Target, the ribonuclease P protein component from Methylococcaceae: MRQHRFTRSDRLLNARDYSNVFANASRASNRYFTILRRSNGLAHPRLGLVVAKKNIKKAVQRNRVKRAIRESFRLNKPALPKQDFVVLVKASAADADSKMLRIAWEKLAIHGEKCATY

Starting nanobody: QVQLQESGGGLVQAGGSLRLSCAASRSLSDDYELNWYRQPPGMQRELVATIILGDKIMYADSVKGRFTISRDRARNTVYLQMNSLKPEDTGVYYCNAMDILGRGPPVPKYWGQGTQVTVSS

The two are predicted to dock like this:
């Protein structure tokens, strides 16, 4: 099986991309994340991350959370819908290990949402 | 509802600076996306700068390095510091807030009425 990479094309790169998702997104939440998403008209999904310092004060923890989500995104690209995803990370994510974060992200992004939608 | 009011626009020569202010009628939590847009004469409104959830800051390429967005939470005010102004920066500047964790879609959005910035050569 060919490896799935996380490249620049996998990222939301500019303010307009983020604002477009925020303006008219489906929303789902769990203990660790709120995920906003919107169809993008591309051949592949894209990812944006917001890991606010007010929620996770230590940089090492913010980077750990970012890596866990990016790694899961990379590995699961074929299963993800062709959407732009913005992941808003909650404070509780700092206490979770990487496996818990991956499972929680995948439940929302791949297996559907059972929370309030926009 | 949130009401937004821009101020600080005016006429300035190229190379000059202006600081725009956007006063909000009440506290804007970190659950908002806070934006500055501009509308050049005869053109569509374009996004200039953003603060997402009080933390992630992004700029349009055309203003990167010259403009700085910031906020003062105590004064419920968002700022745009504009340095090294060019005639191409001329337009009406609008403050915008989106309650991205609010009820929707559509996500609640609030716009100011705009402030004119004119940069003469």

The site centers on a target helix carrying Ala15, Tyr18, Ser19, Phe22 and Ala23, beside strands bearing Arg27, Thr34, Leu36, Val50 and Leu88. A loop containing Ala52, Lys53 and Lys54 borders it. In the starting nanobody, CDR1 reaches the helix and Lys54, CDR2 covers Tyr18 and Val50, and CDR3 runs past Phe22 to Arg27. Residues are numbered sequentially along each chain, not by an antibody scheme. All structures and binding outcomes here are computer predictions rather than measurements.

## Design 1: E33A

E33A scores far above the starting nanobody and becomes the working design. In CDR1, Glu33 lies against the target's Ser19 and Phe22, whereas alanine touches only Phe22. Binder Leu47 now packs against Ser19, Ile100 reaches target Leu88, and the Asp30 backbone hydrogen-bonds to target Lys54. Removing a carboxylate from beside an aromatic ring probably spares the cost of burying a charge and lets neighboring residues settle closer.

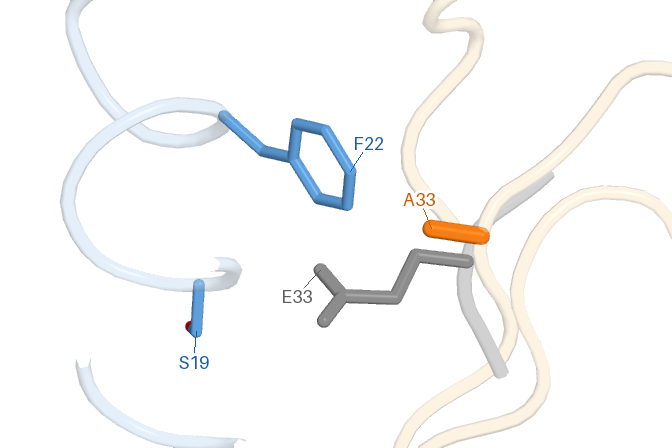
E33A near target Ser19 and Phe22, with the old side chain gray, the new one orange and target residues blue. The close-ups each come from a single predicted structure, whose polar contacts are dashed; the text goes by what most predictions agree on, which may be fewer bonds.

## Design 2: D31T, L53Y, G102K, P108L

Together, D31T, L53Y, G102K and P108L are predicted to diminish binding. Thr31 gives up the salt bridge from Asp31 to target Lys54, although binder Asp30 takes it over. Tyr53 covers target Val50 and Leu88 as leucine does. In CDR3, Lys102 loses glycine's backbone hydrogen bond to target Arg27, and Leu108 makes no stable contact. No single substitution can be blamed.

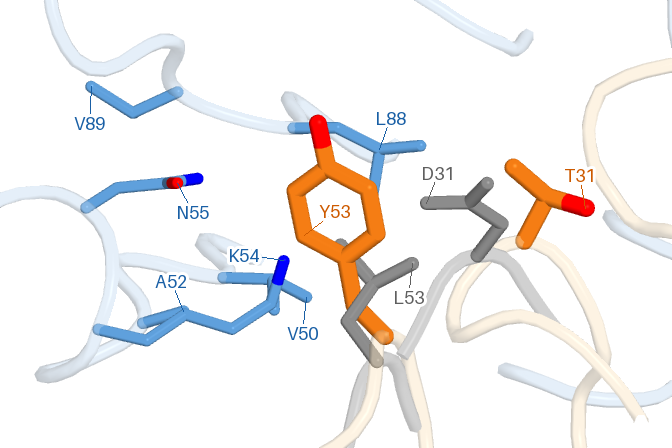
L53Y and D31T, with target residues including Val50, Lys54 and Leu88.

## Design 3: G104W

G104W scores below the working design. The Gly104 backbone hydrogen-bonds to target Arg27, while tryptophan loses that bond and rests on target Tyr118 instead. Glycine may permit a CDR3 shape that is worth more than the added aromatic contact.

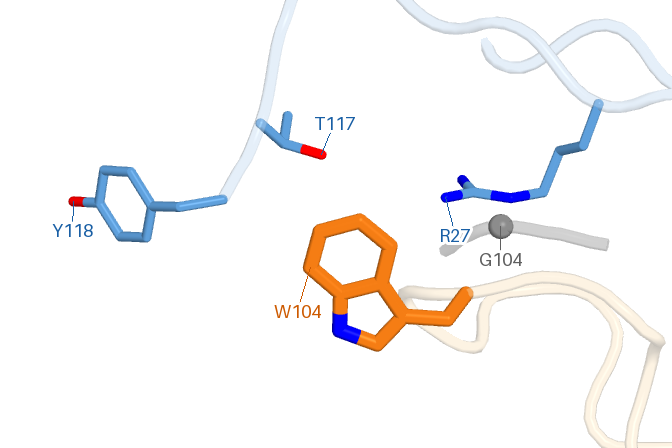
G104W with target Arg27, Thr117 and Tyr118.

## Design 4: D31N, K56M, Y59F, I100S

Predicted binding falls sharply with D31N, K56M, Y59F and I100S. Neutral Asn31 again leaves the salt bridge with target Lys54 to binder Asp30. Met56 keeps lysine's contact with target Val50 but loses Tyr18, and position 59 still only grazes target Ala15. Ser100 touches target Phe22 but, unlike isoleucine, falls short of Leu88. Thinner hydrophobic packing is a plausible cause, though the effects are not separated.

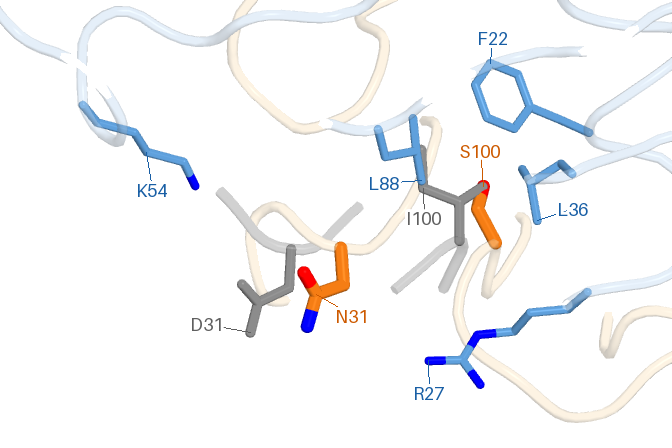
I100S and D31N, with target residues including Phe22, Lys54 and Leu88.

## Design 5: D31H, D55T, Y59M, R103K

The combination of D31H, D55T, Y59M and R103K scores below the working design. His31 also cedes the salt bridge with target Lys54 to Asp30. Thr55 preserves packing on target Ala52, Met59 remains peripheral, and Lys103 gains a backbone hydrogen bond to target Arg27. Losing Asp31 may matter, but it is not tested alone.

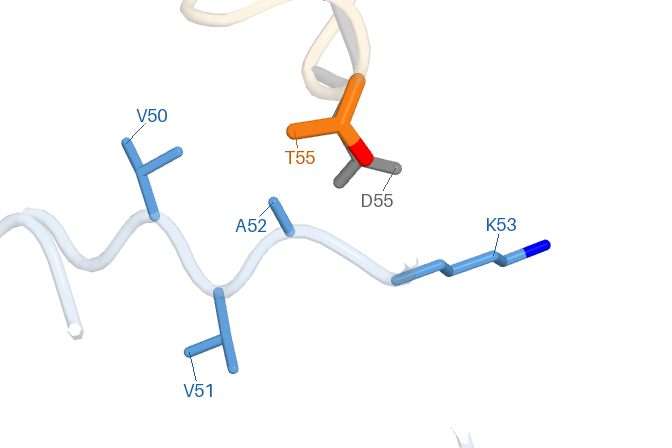
D55T beside target Val50, Val51, Ala52 and Lys53.

## Design 6: D55G, I100F, G102T, V107T

D55G, I100F, G102T and V107T are predicted to diminish binding greatly. In the working design, Asp55 packs on target Ala52, Ile100 on Phe22 and Leu88, and Gly102 and Val107 engage Arg27. The variant has no reliably modelled binding position, so its contacts cannot explain the loss.

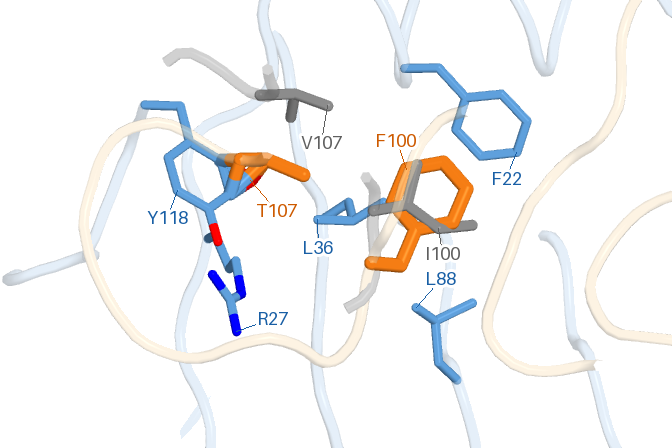
I100F and V107T, with target residues including Phe22, Arg27 and Leu88.

## Design 7: I52W, M98S, G104T, V107Y

With I52W, M98S, G104T and V107Y, the nanobody scores far below the working design. Trp52 extends isoleucine's packing on target Tyr18, Phe22 and Val50 to Val86 and Leu88, and Tyr107 stays against Arg27. However, Ser98 loses methionine's contacts with target Phe22 and Ala23, Thr104 loses the bond to Arg27, and binder Ala33 leaves Phe22. The bulky indole may displace its neighbors, or the CDR3 changes may dominate.

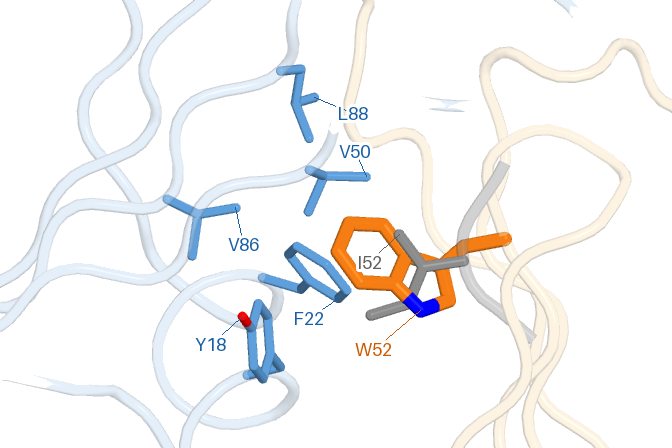
I52W among target Tyr18, Phe22, Val50, Val86 and Leu88.

## Design 8: I100F

On its own, I100F is predicted to diminish binding. Phenylalanine keeps target Phe22 and Leu88 and adds Leu36, but the adjacent binder Leu101 loses its contact with Leu88. The ring seems to fit this hydrophobic patch only at its neighbor's expense.

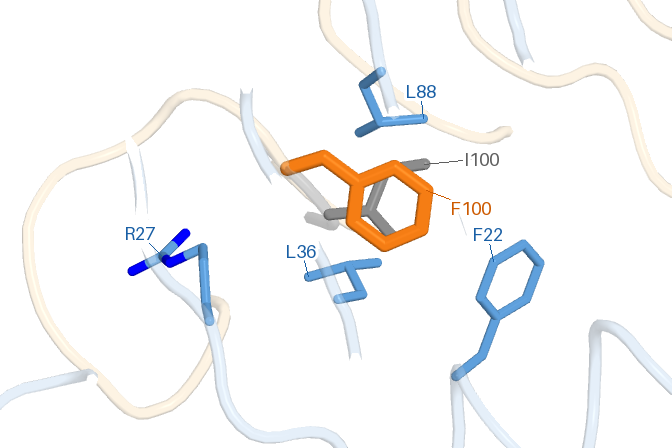
I100F with target Phe22, Arg27, Leu36 and Leu88.

## Design 9: L101M

L101M is predicted to boost binding and joins E33A in the working design. Leucine at this CDR3 position packs only against target Leu88, while methionine also reaches Thr34 and Lys90. Its longer, flexible side chain probably follows the strand surface better. The gain comes despite loss of the backbone hydrogen bond from binder Asp30 to target Lys54.

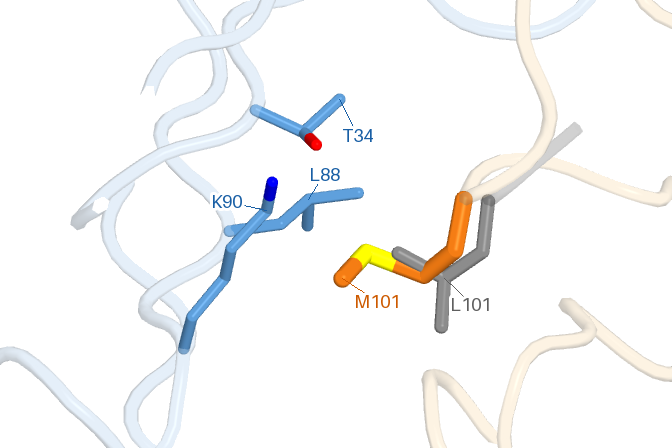
L101M with target Thr34, Leu88 and Lys90.

## Design 10: I52F, G102S, G104P, P108R

I52F, G102S, G104P and P108R together score far below the working design. Phe52 touches the same target residues as isoleucine, and Ser102 retains the backbone bond to target Arg27. Pro104 loses its bond to Arg27, and Arg108 finds no lasting partner. In CDR2, Asp55 comes away from target Ala52 and Lys53, and Lys56 from Tyr18. Both binder loops appear disturbed, with no one substitution identifiable as the cause.

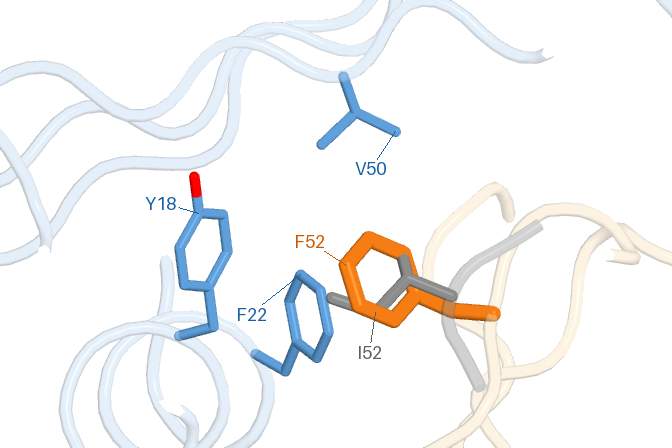
I52F with target Tyr18, Phe22 and Val50.

## Design 11: D55E

Predicted binding is diminished by D55E. Like aspartate, glutamate at this CDR2 position packs on target Ala52 and hydrogen-bonds to the Lys53 backbone. Binder Ile100 and Val107 even gain contacts with target Leu36 and Arg27, respectively. The contacts do not account for the decline.

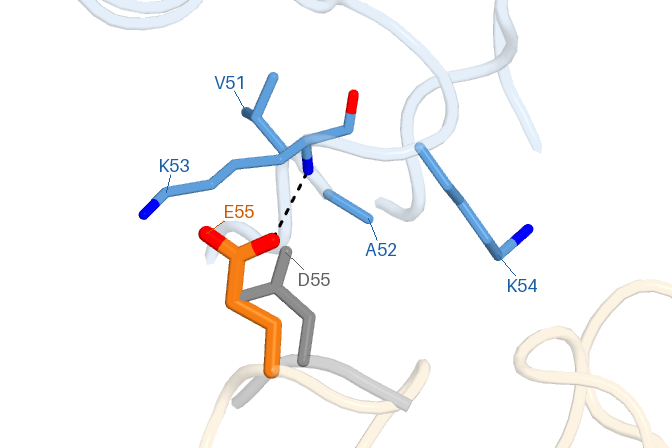
D55E beside target Val51, Ala52, Lys53 and Lys54.

## Design 12: I100E

I100E scores far below the working design. Isoleucine packs against target Phe22 and Leu88 while its backbone bonds to Arg27, but with glutamate the complex cannot be modelled with confidence. A charge is probably poorly tolerated on this nonpolar patch, even with Arg27 nearby.

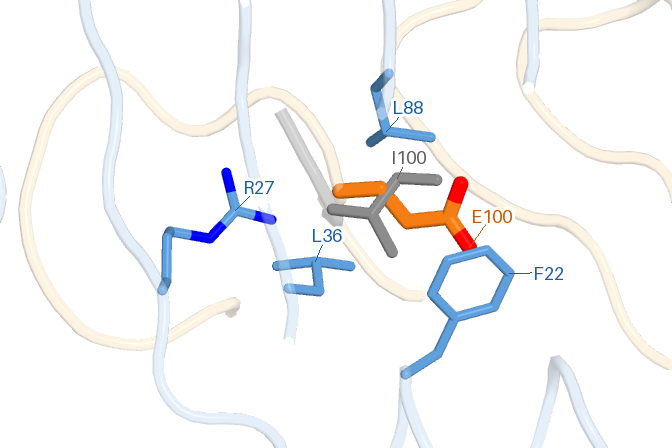
I100E with target Phe22, Arg27, Leu36 and Leu88.

## Design 13: R103K

R103K leaves predicted binding essentially unchanged and is not adopted here. Both residues hydrogen-bond to target Arg27 through the backbone, which may explain why either serves. A new contact between binder Pro106 and target Tyr118 brings no evident benefit.

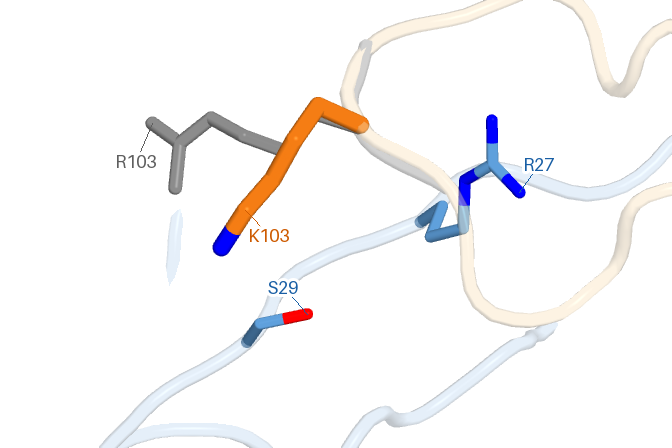
R103K near target Arg27 and Ser29.

## Design 14: D55S, M58I, R103K, P106R

D55S, M58I, R103K and P106R score above the working design, and all are carried forward. Ser55 stays on target Ala52 without aspartate's bond to the Lys53 backbone. Ile58 covers target Asn14, Ala15 and Tyr18 as methionine does, and Lys103 keeps its bond to Arg27. Whereas Pro106 only brushes Arg27, Arg106 bonds to it through the backbone, and Pro105 now does too.

Elsewhere, binder Lys56 trades target Tyr18 for a bond to the Leu49 backbone, Ile100 shifts from target Phe22 to Leu36, and Tyr37 loses its bond to target Ser19. A tighter CDR3 wrap around Arg27 may explain the gain. R103K is neutral alone, but the other substitutions cannot be individually credited.

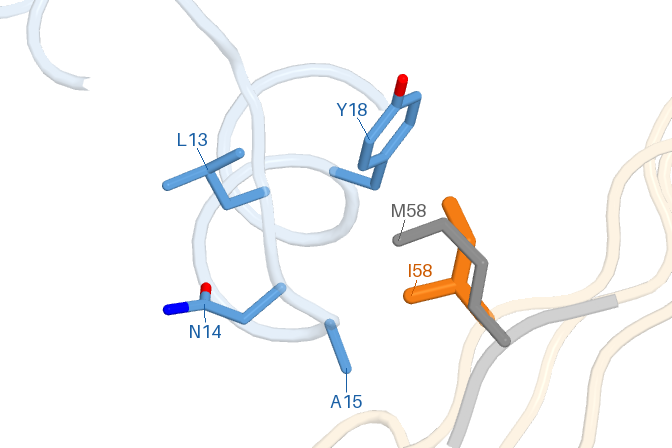
M58I with target Leu13, Asn14, Ala15 and Tyr18.

## Design 15: G102R

G102R is predicted to diminish binding. Arg102 keeps glycine's backbone bond to target Arg27, but binder Lys103 and Pro105 lose theirs. A side chain here probably distorts the loop, and its positive charge may also disfavor the approach to Arg27.

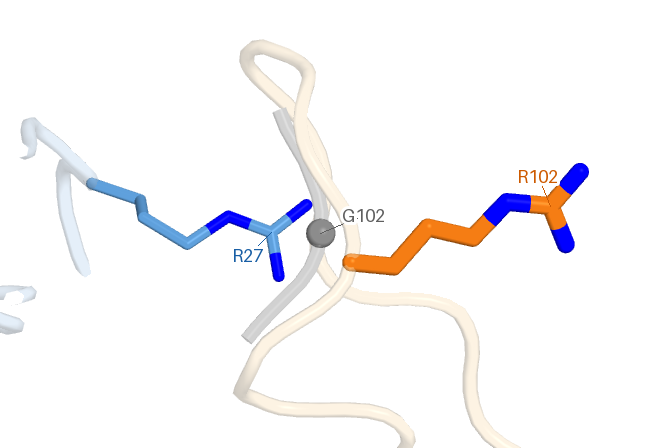
G102R beside target Arg27.

## Design 16: Y59K

Y59K scores about level with the working design and is not retained. Tyrosine and lysine at this CDR2 position both merely skim target Ala15, so the side chain seems to matter little.

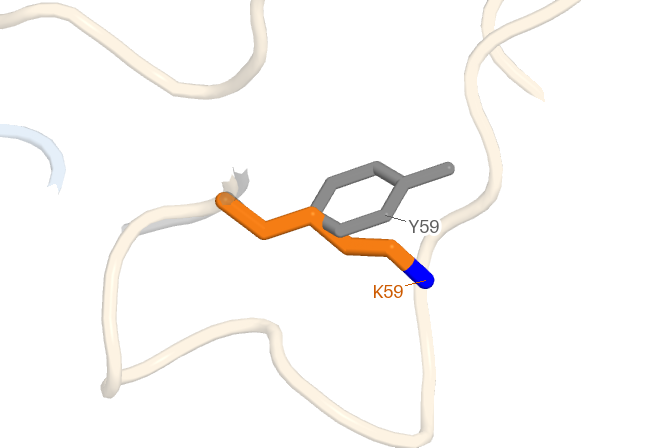
Y59K, with no target residue close enough to be drawn.

## The final design and the target's preferences

Design 14 is the best overall, combining E33A, D55S, M58I, L101M, R103K and P106R. It scores far above the starting nanobody, and its interface is predicted with confidence.

Final sequence: QVQLQESGGGLVQAGGSLRLSCAASRSLSDDYALNWYRQPPGMQRELVATIILGSKIIYADSVKGRFTISRDRARNTVYLQMNSLKPEDTGVYYCNAMDIMGKGPRVPKYWGQGTQVTVSS

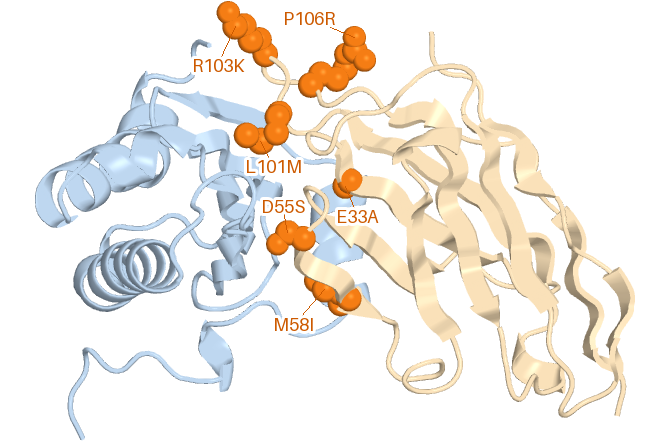
The final complex, with the target pale blue, the binder pale orange and side chains that differ from the start as orange spheres.

The predictions favor nonpolar side chains of matched size over the target's helix and strands. Binder position 33 does best with a small, uncharged residue against Phe22, position 100 with isoleucine near Leu36 and Leu88, and position 101 with methionine across Thr34, Leu88 and Lys90. Binder Ile52, Leu53, Ile58 and Met98 complete the cover over Tyr18, Phe22 and Val50, although none is tested alone.

Target Arg27 is held mainly by the CDR3 backbone, and the predictions favor keeping glycine at binder positions 102 and 104. Binder Asp31 pairs with target Lys54, and every design replacing it scores lower, though always alongside other substitutions. Position 103 accepts either arginine or lysine, and position 59 appears tolerant.

The predictions disfavor glutamate at binder positions 33, 55 and 100, phenylalanine at 100, and bulky replacements for the CDR3 glycines. A larger side chain that touches more of the target can still score lower when it costs backbone bonds or a neighbor's packing.